Scientist: The target is the TfoX N-terminal domain-containing protein from Flavobacteriales.

Target sequence: MAVDAEYQAYIEQQLEPFGEYQAKSMFGGLGFFRDGVMFGAIMHGAFRLKGDETTAPDYAKYGKKEHEIPGKKMKMPYYEVPQEIMDDPATLKEWAIKAWEIALKTKKPKKKKK

Starting binder: QNLFFIAFEILMFFEDFDDELERELEEFVRDWARRHGNYGYFDDEFWEAAEEFIRRYRRRKRRLAQ

Predicted structure:
């Protein structure tokens, strides 16, 4: 099912203070990239940001957990963004910056000697 | 390791998937990395190719499901 256009427009509106990124349609959802690295996605009807142990408590405060892959009992480090945060662009910016920094940490250098 | 993570970043978009998709996608990612050197870089070209791979896979599965 395609991403709801009104929902996407709202997310991108609220995300404007974060600055530059690319939203790319993919796999029936939407990927959010900065400098070629995915830091967020719309999938399964909700906007999600990459997280780790440093941000997991922020999401847990709103009852949000790591996304679990159906049938594999495998969790991906993506968390649904709470509506309260979505409606607060300044805080959303802070959370998106952290997601981007986390995404950078998991990106291995591609040009190292080998 | 990193290649498995890339494959699962694609798979997380799916409500469900079978072992065939998982295997074929992992092989696709591995082959992409091999063709682009040991340093594998998953840029815009990769994501476009992955999208096309998924489209072809879905089309095949729809035909077989009839």

Colleague: Every structure and outcome here comes from computer prediction, with nothing measured in a lab.

Scientist: What does F42L, in a binder loop, do?

Colleague: It is predicted to weaken binding. F42 only grazes the target's G36, yet with leucine the model cannot place the binder confidently. So faint a contact hardly explains the loss, though the ring may help hold the loop in shape. The starting design remains the incumbent.

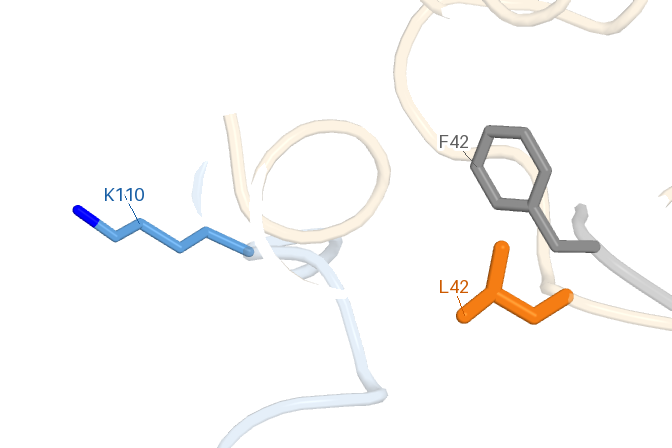
F42L near the target's K110, with the old side chain gray, the new one orange and target residues blue. Dashes in these pictures mark polar contacts in a single prediction; the text goes by what most predictions agree on, which may be fewer bonds.

Scientist: And F17K, in the loop after the binder's first helix?

Colleague: Predicted affinity is about the same. F17 rests against the target's I69 and K72, whereas lysine lies against G71. Elsewhere, the binder's R58 gains a hydrogen bond to the backbone of target F27, while binder E51 stops packing on that residue. These shifts may cancel out, and the incumbent stays.

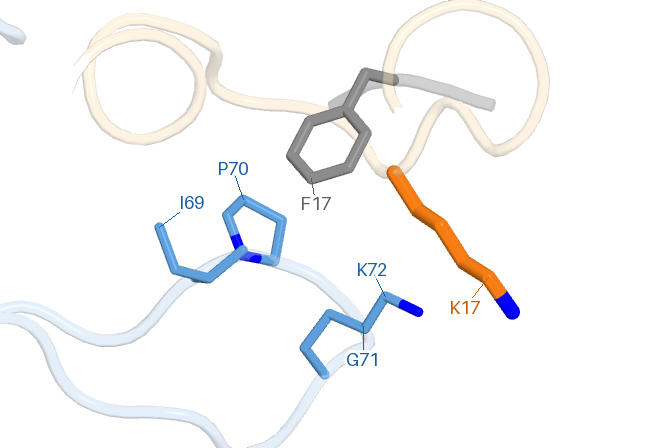
F17K with the target's I69, P70, G71 and K72.

Scientist: What happens with F13R, in the first helix?

Colleague: The mutant is far less likely to bind, by the model. F13 nestles among the target's M26, F27, G29, A41 and M43, a largely nonpolar patch. With arginine, no reliable complex emerges, probably because burying a charge there costs it its water without supplying a partner. F13 is retained.

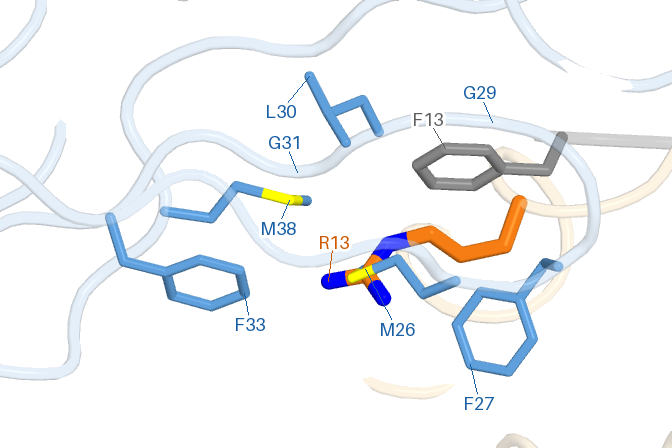
F13R laid onto the earlier design's pose, with target residues including M26, F27 and G29.

Scientist: How about its neighbor, with M12E?

Colleague: That is predicted to bind more weakly, so it is dropped. M12 packs against the target's M43, M76 and Y78, and has a backbone hydrogen bond with H44. Glutamate leaves the binding mode uncertain. A carboxylate is presumably a poor substitute for a flexible, greasy side chain among those methionines.

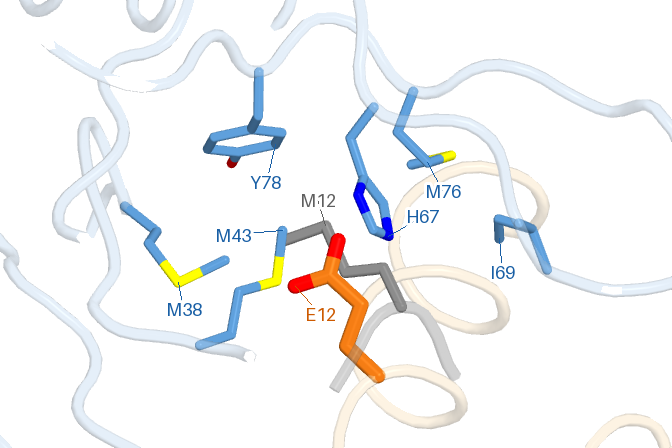
M12E laid onto the earlier design's pose, with target residues including M43, M76 and Y78.

Scientist: What about F5W, earlier in that helix?

Colleague: The model sees no real change in affinity. F5 lies against the target's K50, M76 and P77. Tryptophan keeps M76 and P77 but lets go of K50, while the binder's F14 picks up target F27. The site seems to accept a larger ring without rewarding it, and F5 stays.

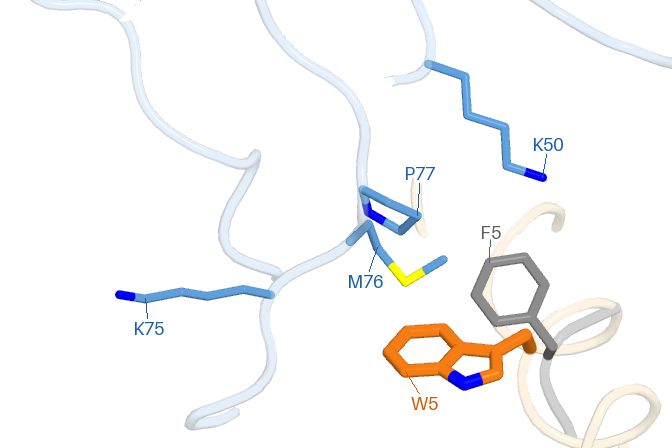
F5W with the target's K50, K75, M76 and P77.

Scientist: And D44H, in the binder's third helix?

Colleague: Predicted binding holds roughly steady. D44 forms a salt bridge with the target's K24, and histidine makes no lasting contact with the target. That suggests the bridge is dispensable, as exposed ones often are, since water competes for both charges. The incumbent is unchanged.

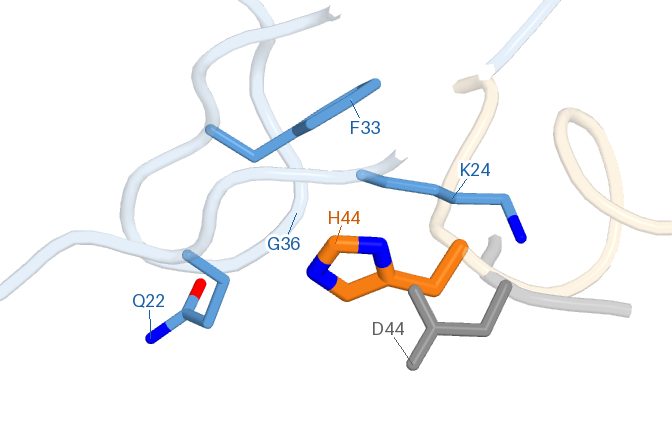
D44H with the target's Q22, K24, F33 and G36.

Scientist: Back at position 13, how does F13W fare?

Colleague: It is about as likely to bind as the incumbent, by the model. Tryptophan keeps the contacts of F13 and also reaches the target's L30 and M38. Binder E9 shifts from target M38 to M76, binder M12 gains a backbone hydrogen bond with H67, and binder F14 meets target F27. Set beside arginine, this suggests that the patch wants an uncharged aromatic side chain, though extra contacts bring no gain. F13 remains.

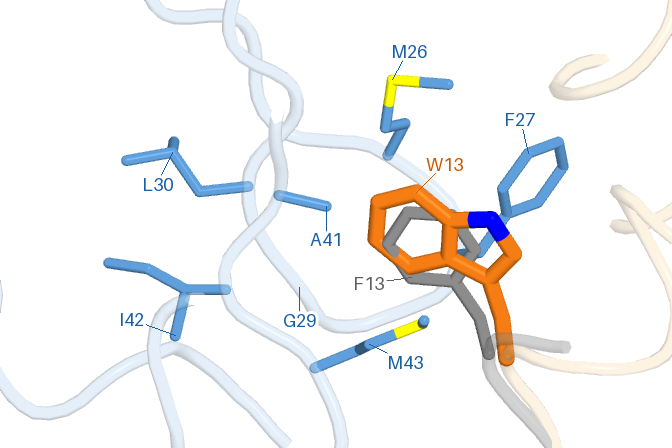
F13W with target residues including M26, F27, L30, A41 and M43.

Scientist: What does D44N do?

Colleague: Predicted affinity decreases, and the mutation is set aside. Asparagine lacks the charge that pairs with the target's K24, and the model no longer settles on a pose. But histidine gives up the same salt bridge at no apparent cost, so the contacts don't account for this result.

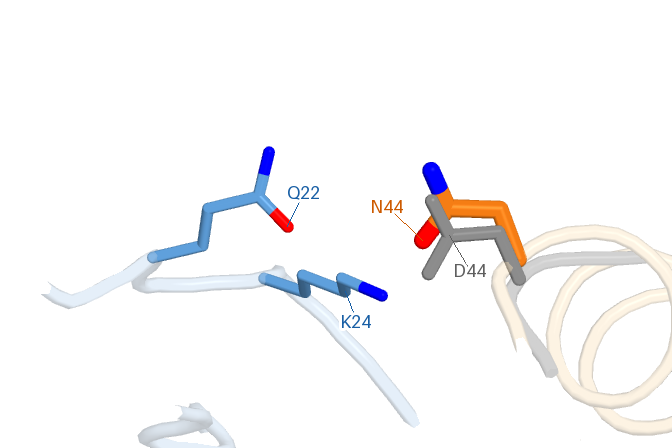
D44N laid onto the earlier design's pose, with the target's Q22 and K24.

Scientist: And M12F, in the first helix again?

Colleague: It is predicted to weaken binding. Where methionine fits against the target's M43, M76 and Y78, phenylalanine yields no trustworthy arrangement. Since both a charged and an aromatic replacement lose ground, I infer that the site needs methionine's slim, bendable shape as well as its nonpolar character. M12 is kept.

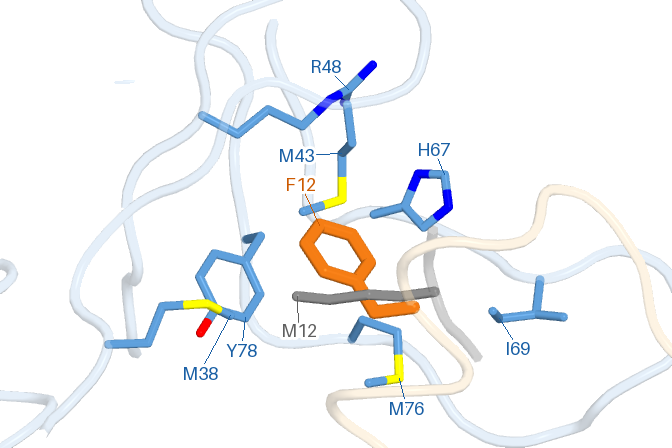
M12F with target residues including M43, H67, M76 and Y78.

Scientist: What about E15F, just past that helix?

Colleague: Predicted affinity drops sharply. E15 leans on the target's H44, and with phenylalanine the binder's placement becomes unreliable. A polar side chain may suit that histidine better, or another exposed ring may disturb the loop, but neither explanation is established. The incumbent stands.

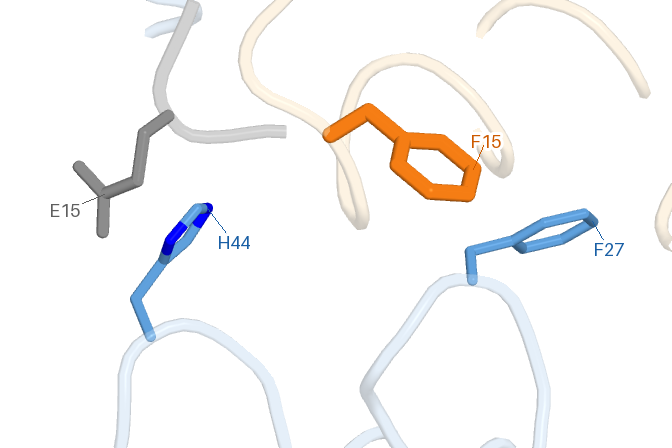
E15F laid onto the earlier design's pose, with the target's F27 and H44.

Scientist: In the third helix, what comes of E51K?

Colleague: The mutant is less likely to bind, by the model, and is not kept. E51 packs on the target's M26 and F27 and hydrogen-bonds to the F27 backbone. A carboxylate can accept a bond from a backbone NH, which lysine's amino group cannot do. That may be why no convincing pose appears.

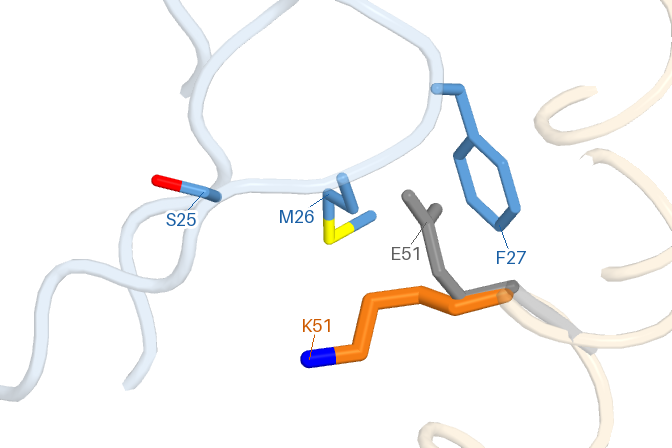
E51K laid onto the earlier design's pose, with the target's S25, M26 and F27.

Scientist: And E51D at the same position?

Colleague: This one is predicted to bind more tightly, and it becomes the incumbent. Aspartate keeps both the packing on the target's M26 and F27 and the hydrogen bond to the F27 backbone. The contacts alone therefore don't explain the gain. Perhaps the shorter side chain holds the same acceptor in place with less freedom to lose.

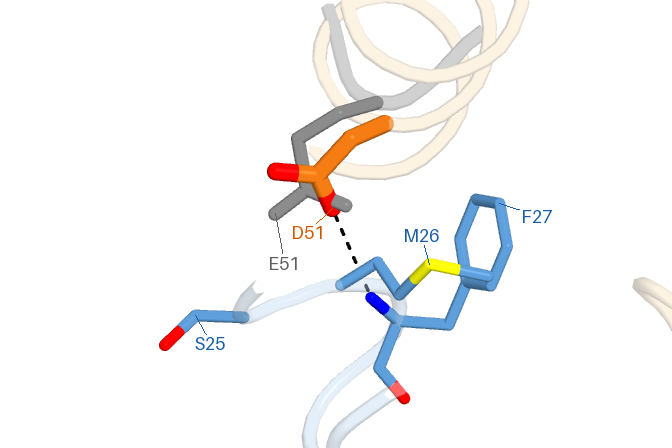
E51D with the target's S25, M26 and F27.

Scientist: With D51 in place, what does Y39F do in the loop before the third helix?

Colleague: It makes little difference to predicted binding. Y39 just brushes the target's K108 and K111, and phenylalanine brushes only K108. The hydroxyl appears to contribute little beside this lysine-rich tail, and tyrosine stays.

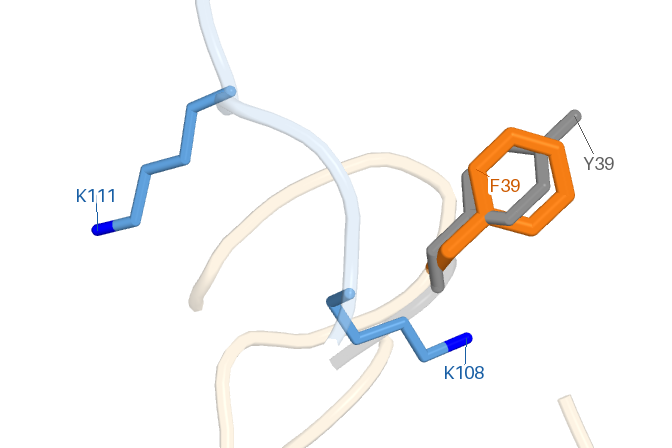
Y39F with the target's K108 and K111.

Scientist: And Y41Q, in the same loop?

Colleague: Predicted affinity is essentially unchanged. Y41 packs against the target's K110, which glutamine only skims. A ring can lie along the hydrocarbon stretch of a lysine, but that contact seems to be worth little here. The incumbent keeps Y41.

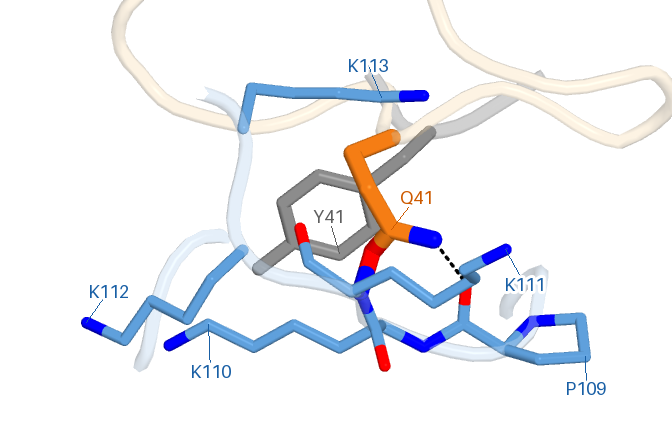
Y41Q with the target's tail from P109 to K113.

Scientist: What happens with F8M, in the first helix?

Colleague: It is predicted to strengthen binding. Methionine packs on the target's I69, M74 and M76, just as phenylalanine does. Elsewhere, binder F14 gains contact with target F27, and binder D19 loses a salt bridge with target K72. A flexible chain plausibly fits this nonpolar surface better than a rigid ring. The incumbent now carries F8M+E51D.

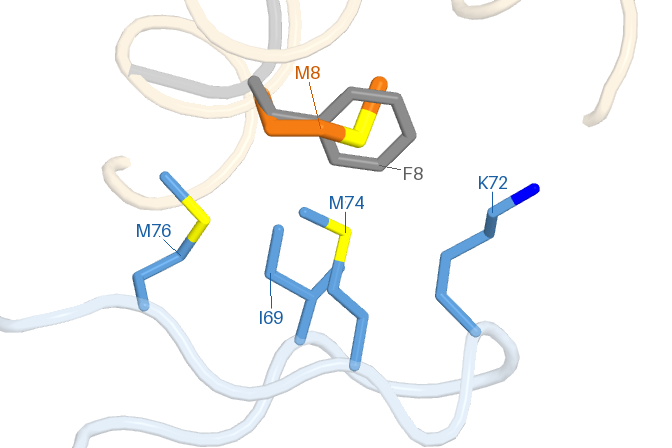
F8M with the target's I69, K72, M74 and M76.

Scientist: How about D43Y, right before the third helix?

Colleague: That mutant is predicted to bind far more weakly, and is discarded. D43 has no steady contact with the target, yet tyrosine leaves the model without a dependable complex, so lost contacts offer no explanation. Aspartate often caps the start of a helix, and it may be doing that job within the binder.

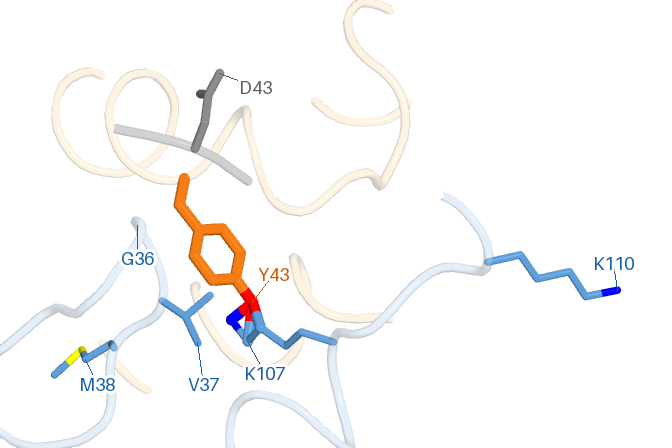
D43Y with the target's G36, V37, M38, K107 and K110.

Scientist: And N38Y, earlier in that loop?

Colleague: Predicted affinity increases greatly. Neither asparagine nor tyrosine touches the target consistently, but the neighbors change. Binder Y39 forms a backbone-to-backbone hydrogen bond with target K108, and binder G40 gains a backbone hydrogen bond with target T106. Farther off, binder E9 trades target M76 for M38. The effect looks indirect, with tyrosine perhaps favoring a loop shape that meets the target's tail. N38Y joins the incumbent.

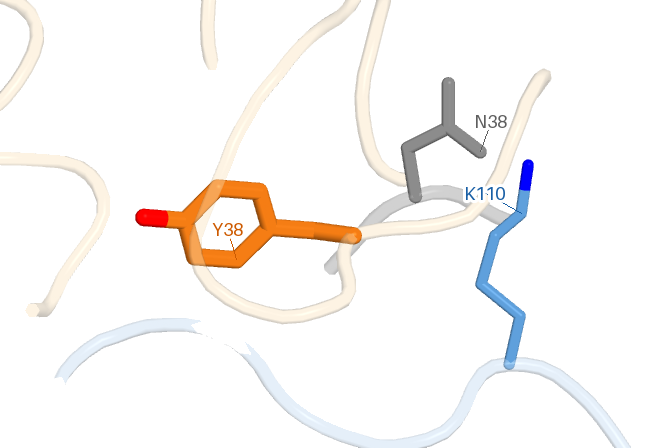
N38Y with the target's K110.

Scientist: On that background, what does M8F do?

Colleague: By the model, restoring phenylalanine makes the binder much less likely to bind. Both side chains touch the target's I69, M74 and M76, so the list of partners doesn't explain the gap. Methionine is preferred with or without Y38, which supports the idea that its fit matters. M8 stays.

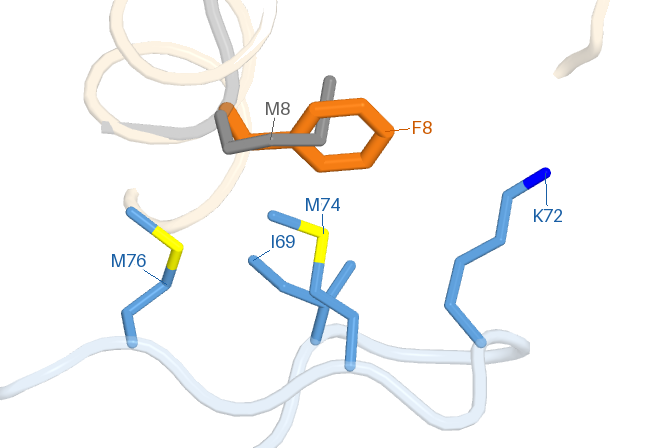
M8F with the target's I69, K72, M74 and M76.

Scientist: Which design comes out best overall?

Colleague: The one with F8M+N38Y+E51D. It is predicted to bind far more tightly than the starting design, and the model is confident of its interface.

Final binder: QNLFFIAMEILMFFEDFDDELERELEEFVRDWARRHGYYGYFDDEFWEAADEFIRRYRRRKRRLAQ

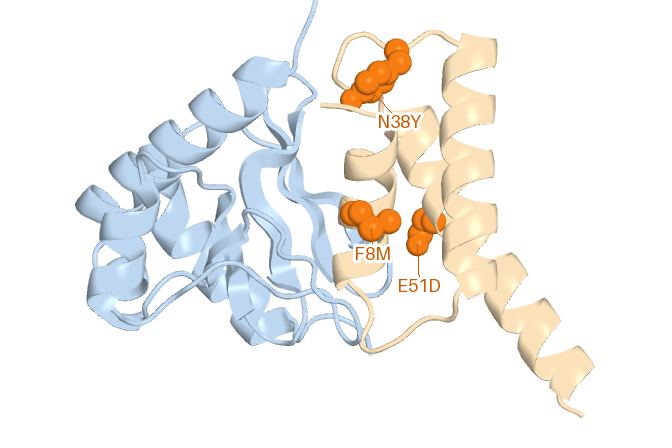
The whole final complex, with the target pale blue, the binder pale orange and the side chains that differ from the start as orange spheres.

Scientist: So what does this target want from a binder?

Colleague: The predictions favor nonpolar side chains of the right shape over its methionine-rich surface. In the binder's first helix, that means methionine at position 8 against the target's I69, M74 and M76, and methionine at 12 against M43, M76 and Y78. Position 13 suits an aromatic ring beside target M26, F27, A41 and M43, and position 5 accepts either ring tried.

The binder's I10, F14, W47, A50 and I54 gather around target F27, and binder E9 pairs with target K50 and Y78, though none of these was mutated. At binder position 51, the predictions favor a short acidic side chain that bonds to the F27 backbone. They also favor tyrosine at 38, with the adjoining loop making backbone hydrogen bonds to target T106 and K108.

Binder positions 17, 39 and 41 tolerate the changes tried, while 44 accepts histidine but not asparagine. The predictions argue against charge at 12 or 13, phenylalanine at 8, 12 or 15, and lysine at 51. They also discourage F42L and D43Y, even though the original residues have little or no contact with the target.